Scientist: The starting design is an 89-residue minibinder against an SRPBCC domain-containing protein from Planctomycetia.

The target sequence is MVSGTKPQNSFETSVIERVVEIDAPIEFAFAAILDQLGRDCEMPGGKAFPMHLETWPGGRWFRDLGDNTGHLWGHVQVIKPPTLIEITGPLMMSYAAINHLSYRLSKEGMASKLIFRHQAAGLLNTEHLDGLSLGWEYWIDRVRKLATVKAKDAS

The starting binder is GKSLVERVIEKFAKKVDNEALMEVLKILKKYAPLKDHFDEYETMLIIQFFVFEKLKKMGLSEEEIEKILKKLNKILDEVEEEIKKEKKK

Co-folded model of the target and the binder:
């Protein structure tokens, strides 16, 4: 029994898309995406949430808590530096759902454009998706900040 | 004894003195069952997405939200340390 909600008996799909500009060249934006997905990952409020991200096709994206304990968030489906990384997997959804994340970058002069997309399918929980939607905004904002710092440090 | 999530909720409840903190307490209680799917410490970290979302919808600034999340994280760290000491005995 799911607390506070009616049982879900139907297959659903959801799409969350964010388009943002990053004031940094594409190579720094891509590096920032990998850092935010990996060892520099942080929850709202500044609490560190380091992930392991193996940057190759089939690479794991996961939390390692030691002692054969942890959480698999997904696998890299596509990686094409500096323009694209796609990850597929359960994310934090410990129920019958599958997800596809896409970070696609393109050049806009000396800056970059990021199209972030999250597609979910399965026995979805609307409240979890609403929270995740704002969580993605937090993480994307961190990517923007990390990218500008990287560009400034290199100049 | 009480679990990590239960201890955090209990300690946080003692600090509730306004509407925003009350909403955080409601979220902690609502999403506590995630501990059945994730490590309890991880559950407390994941819940912070939902806290951030709710407080932002209530109109709090990011600075105000960060202060509240830091208060929650301090309690989380205290409880985790207490449990670690109990297990080493």
């Amino acid at each position: 029994m799911v607390s506070g909600t009616k049982p879900q008996n139907s297959f659903e799909t959801s799409v969350i898309e964010r388009v943002v500009e990053i004031d940094a060249p594409i190579e720094f934006a891509f590096a920032a995406i990998l850092d935010q997905l990996g060892r520099d990952c942080e929850m709202p409020g500044g609490k560190a949430f380091p992930m392991h991200l193996e940057t190759w096709p089939g690479g794991r994206w996961f939390r390692d808590l030691g002692d054969n304990t942890g959480h698999l968030w997904g696998h890299v489906q596509v990686i094409k530096p500096p323009t694209l990384i796609e990850i597929t997997g359960p994310l934090m959804m410990s129920y019958a759902a599958i997800n596809h994340l896409s970070y696609r970058l393109s050049k806009e002069g000396m800056a970059s454009k990021l199209i972030f997309r999250h597609q979910a399918a399965g026995l979805l929980n609307t409240e979890h998706l609403d929270g995740l939607s704002l969580g993605w905004e937090y993480w994307i904002d961190r990517v923007r900040k990390l990218a500008t710092v990287k560009a400034k440090d290199a100049s | 004894g009480k679990s990590l999530v239960e201890r955090v909720i209990e300690k946080f409840a003692k600090k509730v003195d306004n509407e925003a903190l009350m909403e955080v307490l409601k979220i902690l209680k609502k999403y506590a069952p995630l501990k059945d799917h994730f490590d309890e410490y991880e559950t407390m970290l994941i819940i912070q997405f939902f806290v951030f979302e709710k407080l932002k919808k209530m109109g709090l600034s990011e600075e105000e939200i960060e202060k509240i999340l830091k208060k929650l994280n301090k309690i989380l760290d205290e409880v985790e340390e207490e449990i670690k000491k109990e297990k080493k005995k």

How does it sit?

Colleague: Nothing here is measured: the structures and the outcomes alike are computed predictions. The binder's third helix supplies most of the contacts, laying L45, I46, F49, F50 and F52 against a largely nonpolar target surface that includes M43, P44, M92, Y138 and W139. Its second and fourth helices flank that patch. Salt bridges join binder K30, E42 and D77 to target E127, R63 and K47, respectively.

Scientist: With that design as the reference, what does the replacement E53D do?

Colleague: Predicted affinity rises sharply. In the third helix, E53 lay against target G131 and L134, while the shorter aspartate touches only L134. The pose shifts: binder F38 reaches target H128, binder E42 gains a hydrogen bond to target H71, and the K30 salt bridge disappears. Keeping the charge while trimming the chain may let the binder settle better against the target helix. This variant becomes the reference.

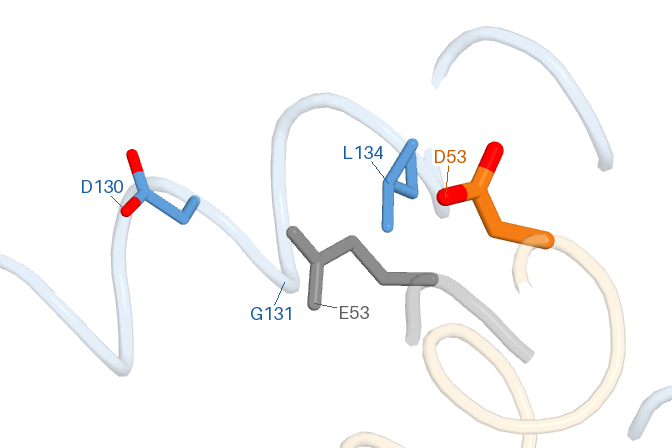
E53D near target D130, G131 and L134, with the old side chain gray, the new one orange and target residues blue. Throughout, dashed lines are the polar contacts of just the one model drawn; the text counts only contacts that most of the models share.

Scientist: What about F49Y, one turn back along the binder helix?

Colleague: It is predicted to impair binding. The phenylalanine packs against target P44, G135, Y138 and W139. Tyrosine stays there and hydrogen-bonds to W139, but binder L45 loses its contact with that tryptophan. The new bond may not repay the cost of fitting a hydroxyl into a nonpolar site. Phenylalanine stays.

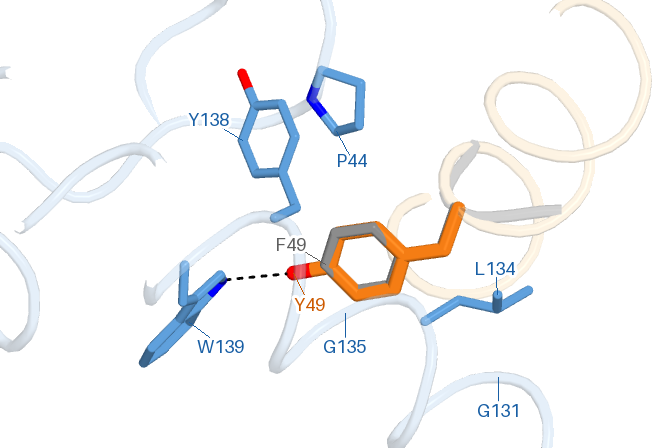
F49Y among target P44, G135, Y138 and W139.

Scientist: How does L34N/Q48I fare?

Colleague: Predicted affinity is essentially unchanged. Position 34, in the second helix, only grazes the target with either residue. Isoleucine at 48 covers target M43 and P44 just as glutamine did, so a greasier side chain finds no new partner. Neither replacement is kept.

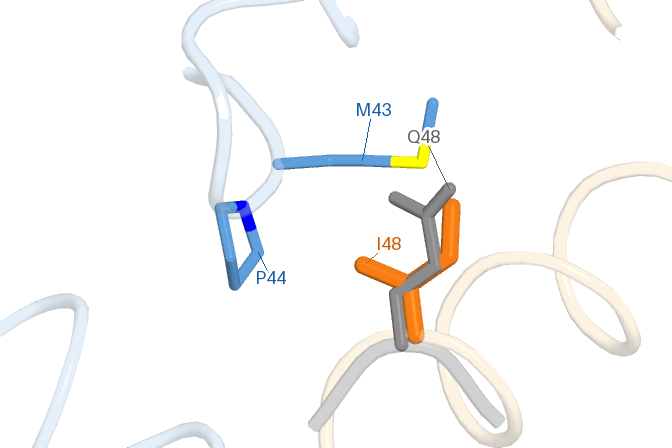
Q48I beside target M43 and P44.

Scientist: And L76R, in the fourth helix?

Colleague: That variant is expected to be a much weaker binder. Leucine rests against target M43 and K47, whereas arginine brings a positive charge close to that lysine. The pose shifts, and binder F38 and E42 lose the contact with target H128 and the hydrogen bond to H71. Charge repulsion is a likely cause, and the reference stands.

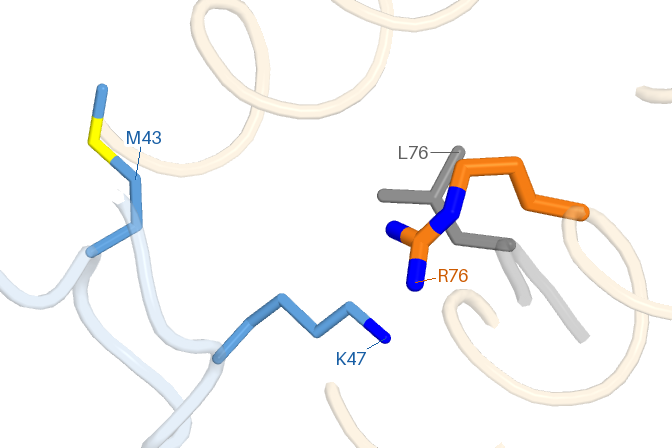
L76R next to target M43 and K47.

Scientist: What happens with Y41D/Q48S?

Colleague: The pair is predicted to boost binding. Near the start of the third helix, Y41 merely leaned on target R63, but aspartate forms a salt bridge with it. Serine at 48 keeps target P44 and lets go of M43. The charge pairing is an appealing explanation, though neither replacement is seen alone. Both enter the reference.

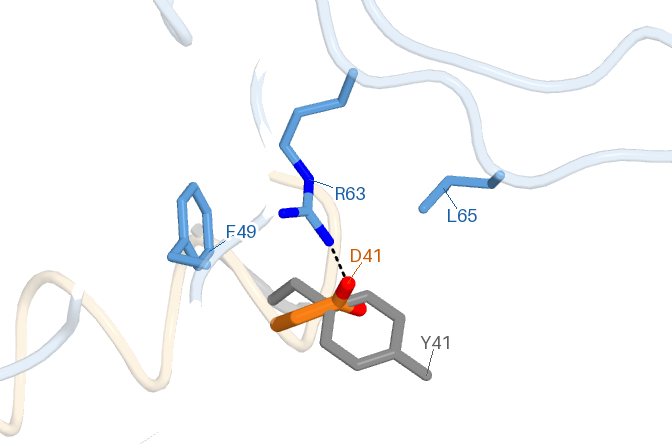
Y41D with target F49, R63 and L65.

Scientist: What comes of L69F/L76W?

Colleague: Predicted binding holds about level. In the fourth helix, position 69 still meets target P44 and G45, and 76 still meets M43 and K47. The larger rings are accommodated but reach nothing new, so the leucines remain.

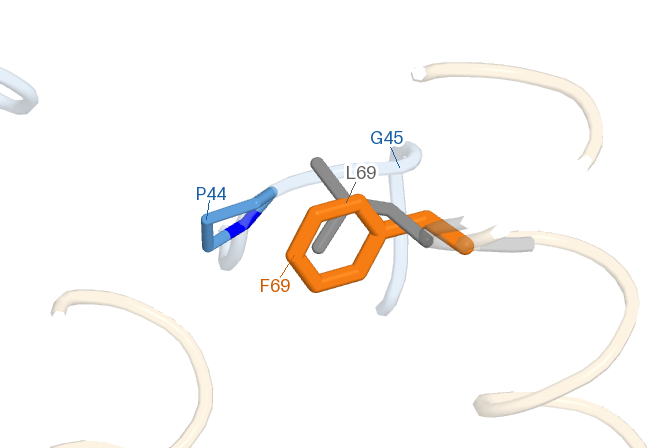
L69F beside target P44 and G45.

Scientist: And D39G/E42A?

Colleague: Predicted affinity is higher. Binder position 39, in the loop before the third helix, hardly touches the target either way. Binder E42 hydrogen-bonded to target H71 and W73, and alanine gives up both bonds, retaining only its packing on M92. Meanwhile binder D41 gains contact with target F49 and L65. Perhaps the glutamate was costly to bury, or glycine eases the turn, but the two effects cannot be separated. Both are carried forward.

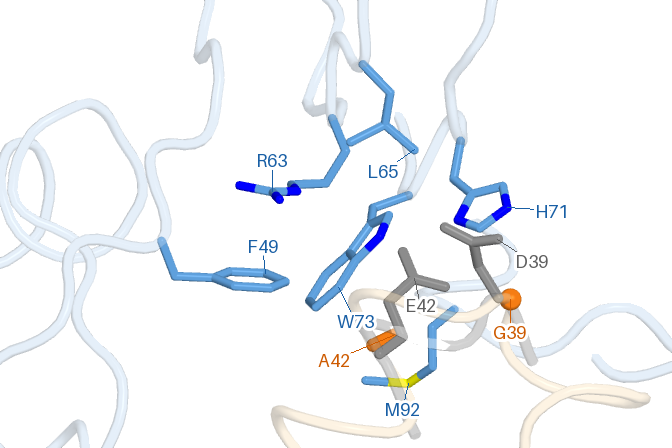
E42A and D39G near target L65, H71, W73 and M92.

Scientist: What does F50N/E66Y do?

Colleague: It is predicted to diminish binding. Binder F50 lies across target D130, G131 and L134, which asparagine scarcely reaches. Tyrosine at 66, in the fourth helix, adds a hydrogen bond to target Y138 where glutamate had little contact. A glycine leaves a flat stretch of helix that suits a ring, so losing that cover may outweigh the new bond. The pair is dropped.

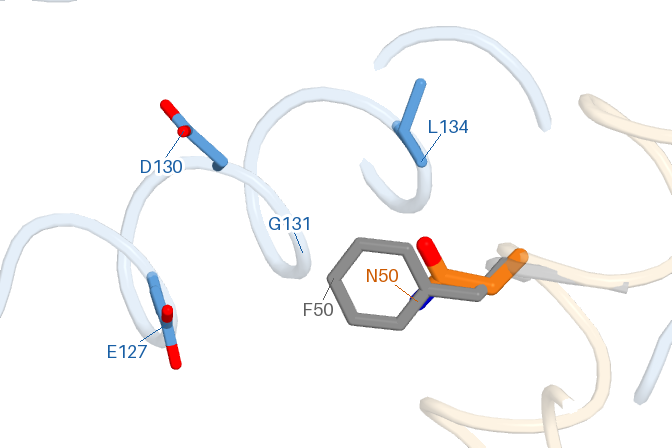
F50N facing target D130, G131 and L134.

Scientist: How about D41E?

Colleague: Predicted affinity falls. Glutamate keeps the salt bridge to target R63 and the packing on target F49 and L65, although binder H37 loses touch with target H128. The contacts offer no clear explanation; the longer, more flexible chain may simply fit less well. Aspartate is retained.

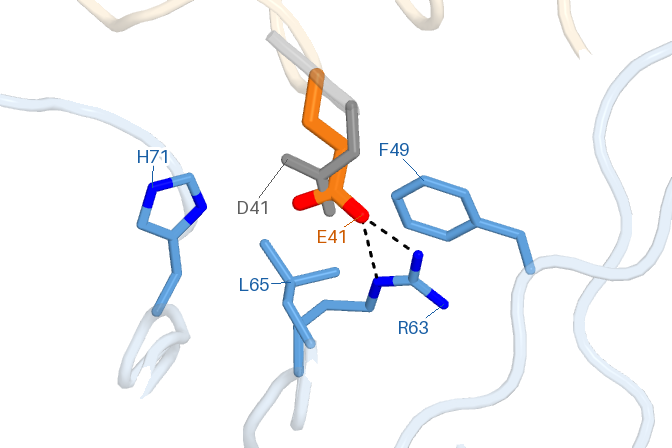
D41E beside target F49, R63 and L65.

Scientist: What is the result of L45Q/N73S?

Colleague: Predicted affinity drops steeply. Binder L45 sits among target M43, F49 and W139, and glutamine puts a polar amide among those same nonpolar neighbors. In the fourth helix, serine at 73 loses asparagine's hydrogen bond to the backbone of target P44. Either change could be costly, and neither is adopted.

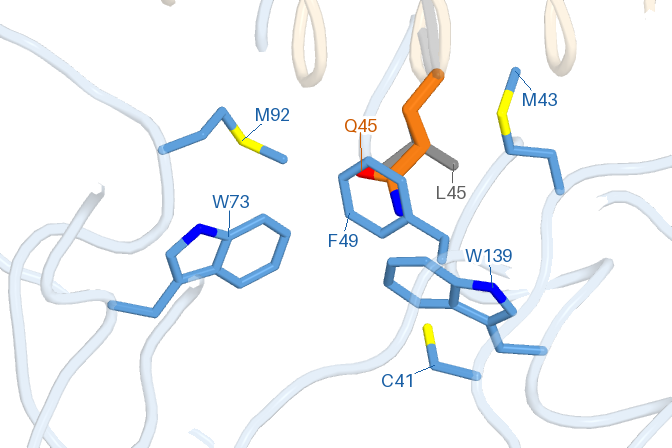
L45Q among target M43, F49 and W139.

Scientist: And Y31E/N73D?

Colleague: This is expected to be a weaker binder. In the second helix, Y31 packed on target E127, and glutamate sets like charges side by side there. Aspartate at 73 hydrogen-bonds to the backbone of target K47 instead of P44; unlike asparagine, it has no side-chain donor to offer a carbonyl. Repulsion or the exchanged bond could be responsible. The reference stays.

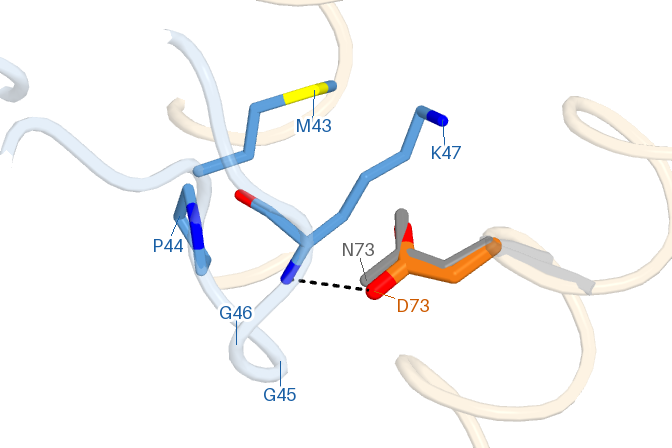
N73D alongside target P44, G45, G46 and K47.

Scientist: What about F52L?

Colleague: There is no appreciable change in predicted affinity. Leucine touches target P44 and Y138 as phenylalanine did, suggesting that this third-helix position can do without a ring. The reference keeps F52.

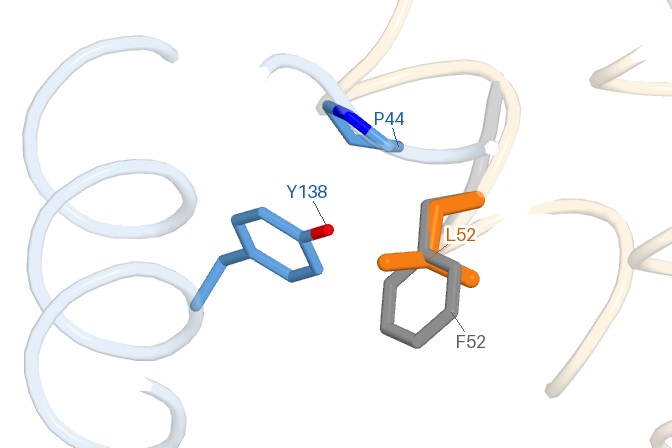
F52L with target P44 and Y138.

Scientist: And L76I?

Colleague: Predicted binding is about the same. Isoleucine stays against target K47 but no longer meets M43, so that contact appears dispensable. The replacement is not carried forward.

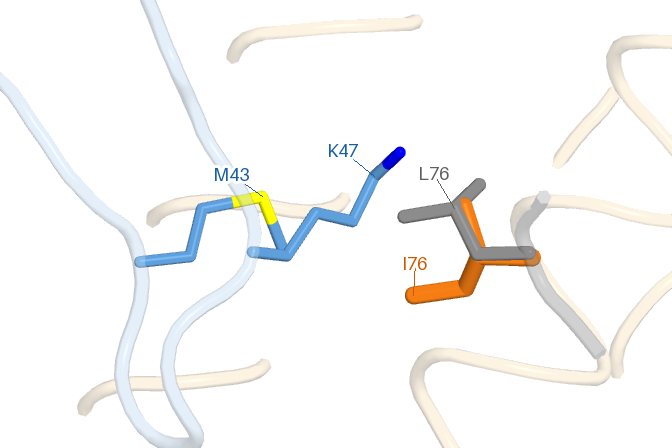
L76I near target M43 and K47.

Scientist: How does L45F/S48A do?

Colleague: It is predicted to impair binding severely. Phenylalanine at 45 retains target M43, F49 and W139 and adds M92, while alanine at 48 still touches target P44. Binder F52, however, comes away from P44. The ring may be too bulky and prop the helix up, although the alanine could contribute. Both are discarded.

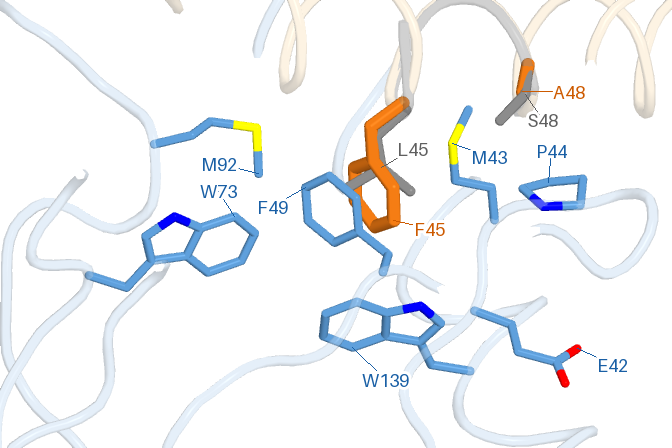
L45F and S48A near target M43, P44, F49, M92 and W139.

Scientist: What happens with L45D/F52W?

Colleague: Predicted affinity is far lower. The prediction settles on no reliable pose, so there are no new contacts to interpret. Aspartate would place a charge among target M43, F49 and W139, and tryptophan might crowd target P44 and Y138, but both ideas rest on the earlier structure. The reference is unchanged.

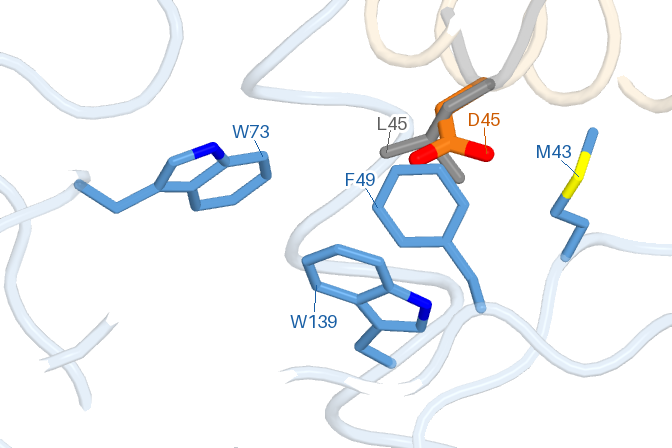
L45D near target M43, F49 and W139, with the variant laid onto the earlier design's pose.

Scientist: What about K87Y, near the binder's C-terminus?

Colleague: Predicted affinity stays about where it was. Lysine only brushed target D67, and tyrosine finds no consistent partner. This position seems to lie outside the working interface, and lysine remains.

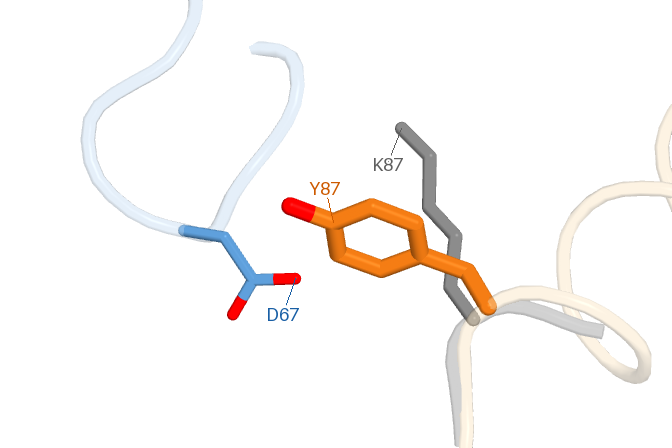
K87Y with target D67.

Scientist: And L45I/L76H?

Colleague: Predicted affinity falls a long way. Isoleucine still meets target M43, F49 and W139, and histidine still meets target M43 and K47, so the contacts do not account for it. Isoleucine branches closer to the backbone and may fill the site poorly, or the polar histidine may be unwelcome beside the lysine. Neither is kept.

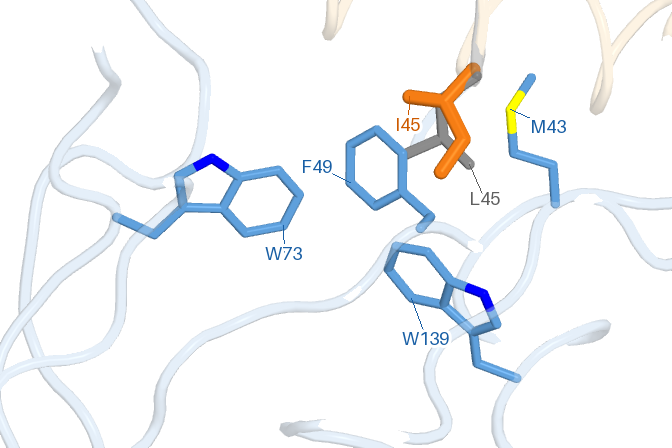
L45I among target M43, F49, W73 and W139.

Scientist: Which design comes out best overall?

Colleague: The one carrying D39G/Y41D/E42A/Q48S/E53D. It has a confidently predicted interface and is expected to bind far more strongly than the starting design.

Its sequence is GKSLVERVIEKFAKKVDNEALMEVLKILKKYAPLKDHFGEDATMLIISFFVFDKLKKMGLSEEEIEKILKKLNKILDEVEEEIKKEKKK

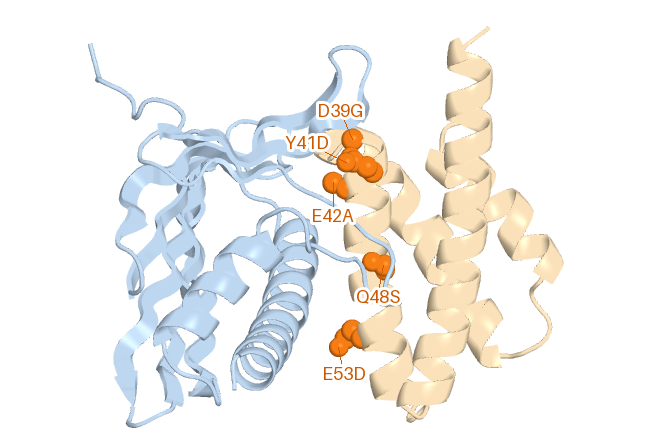
The whole final complex, with the target pale blue, the binder pale orange and the side chains that differ from the start as orange spheres.

Scientist: So what does this target want from a binder?

Colleague: The predictions favor a nonpolar center on the binder's third helix: leucine at 45 against target M43, F49 and W139, phenylalanine rather than tyrosine at 49, and probably a ring at 50 over target G131. Every variant that replaces L45 has much lower predicted affinity, though each also carries a second replacement. Position 52 accepts leucine or phenylalanine.

Around that center, they favor short side chains: aspartate over glutamate both at 53 and at 41, which pairs with target R63. Glycine at 39, alanine at 42 and serine at 48 also belong to the best design, without individual proof of benefit. On the flanks, binder F38 covers target M92 and H128, N73 hydrogen-bonds to the backbone of target P44, and D77 and E80 pair with target K47, beside an uncharged, nonpolar residue at binder position 76.

The predictions argue against positive charge near target K47 and, less directly, against negative charge near target E127 or polar groups and extra bulk at binder position 45. They also give little reason to trade good packing for an added hydrogen bond.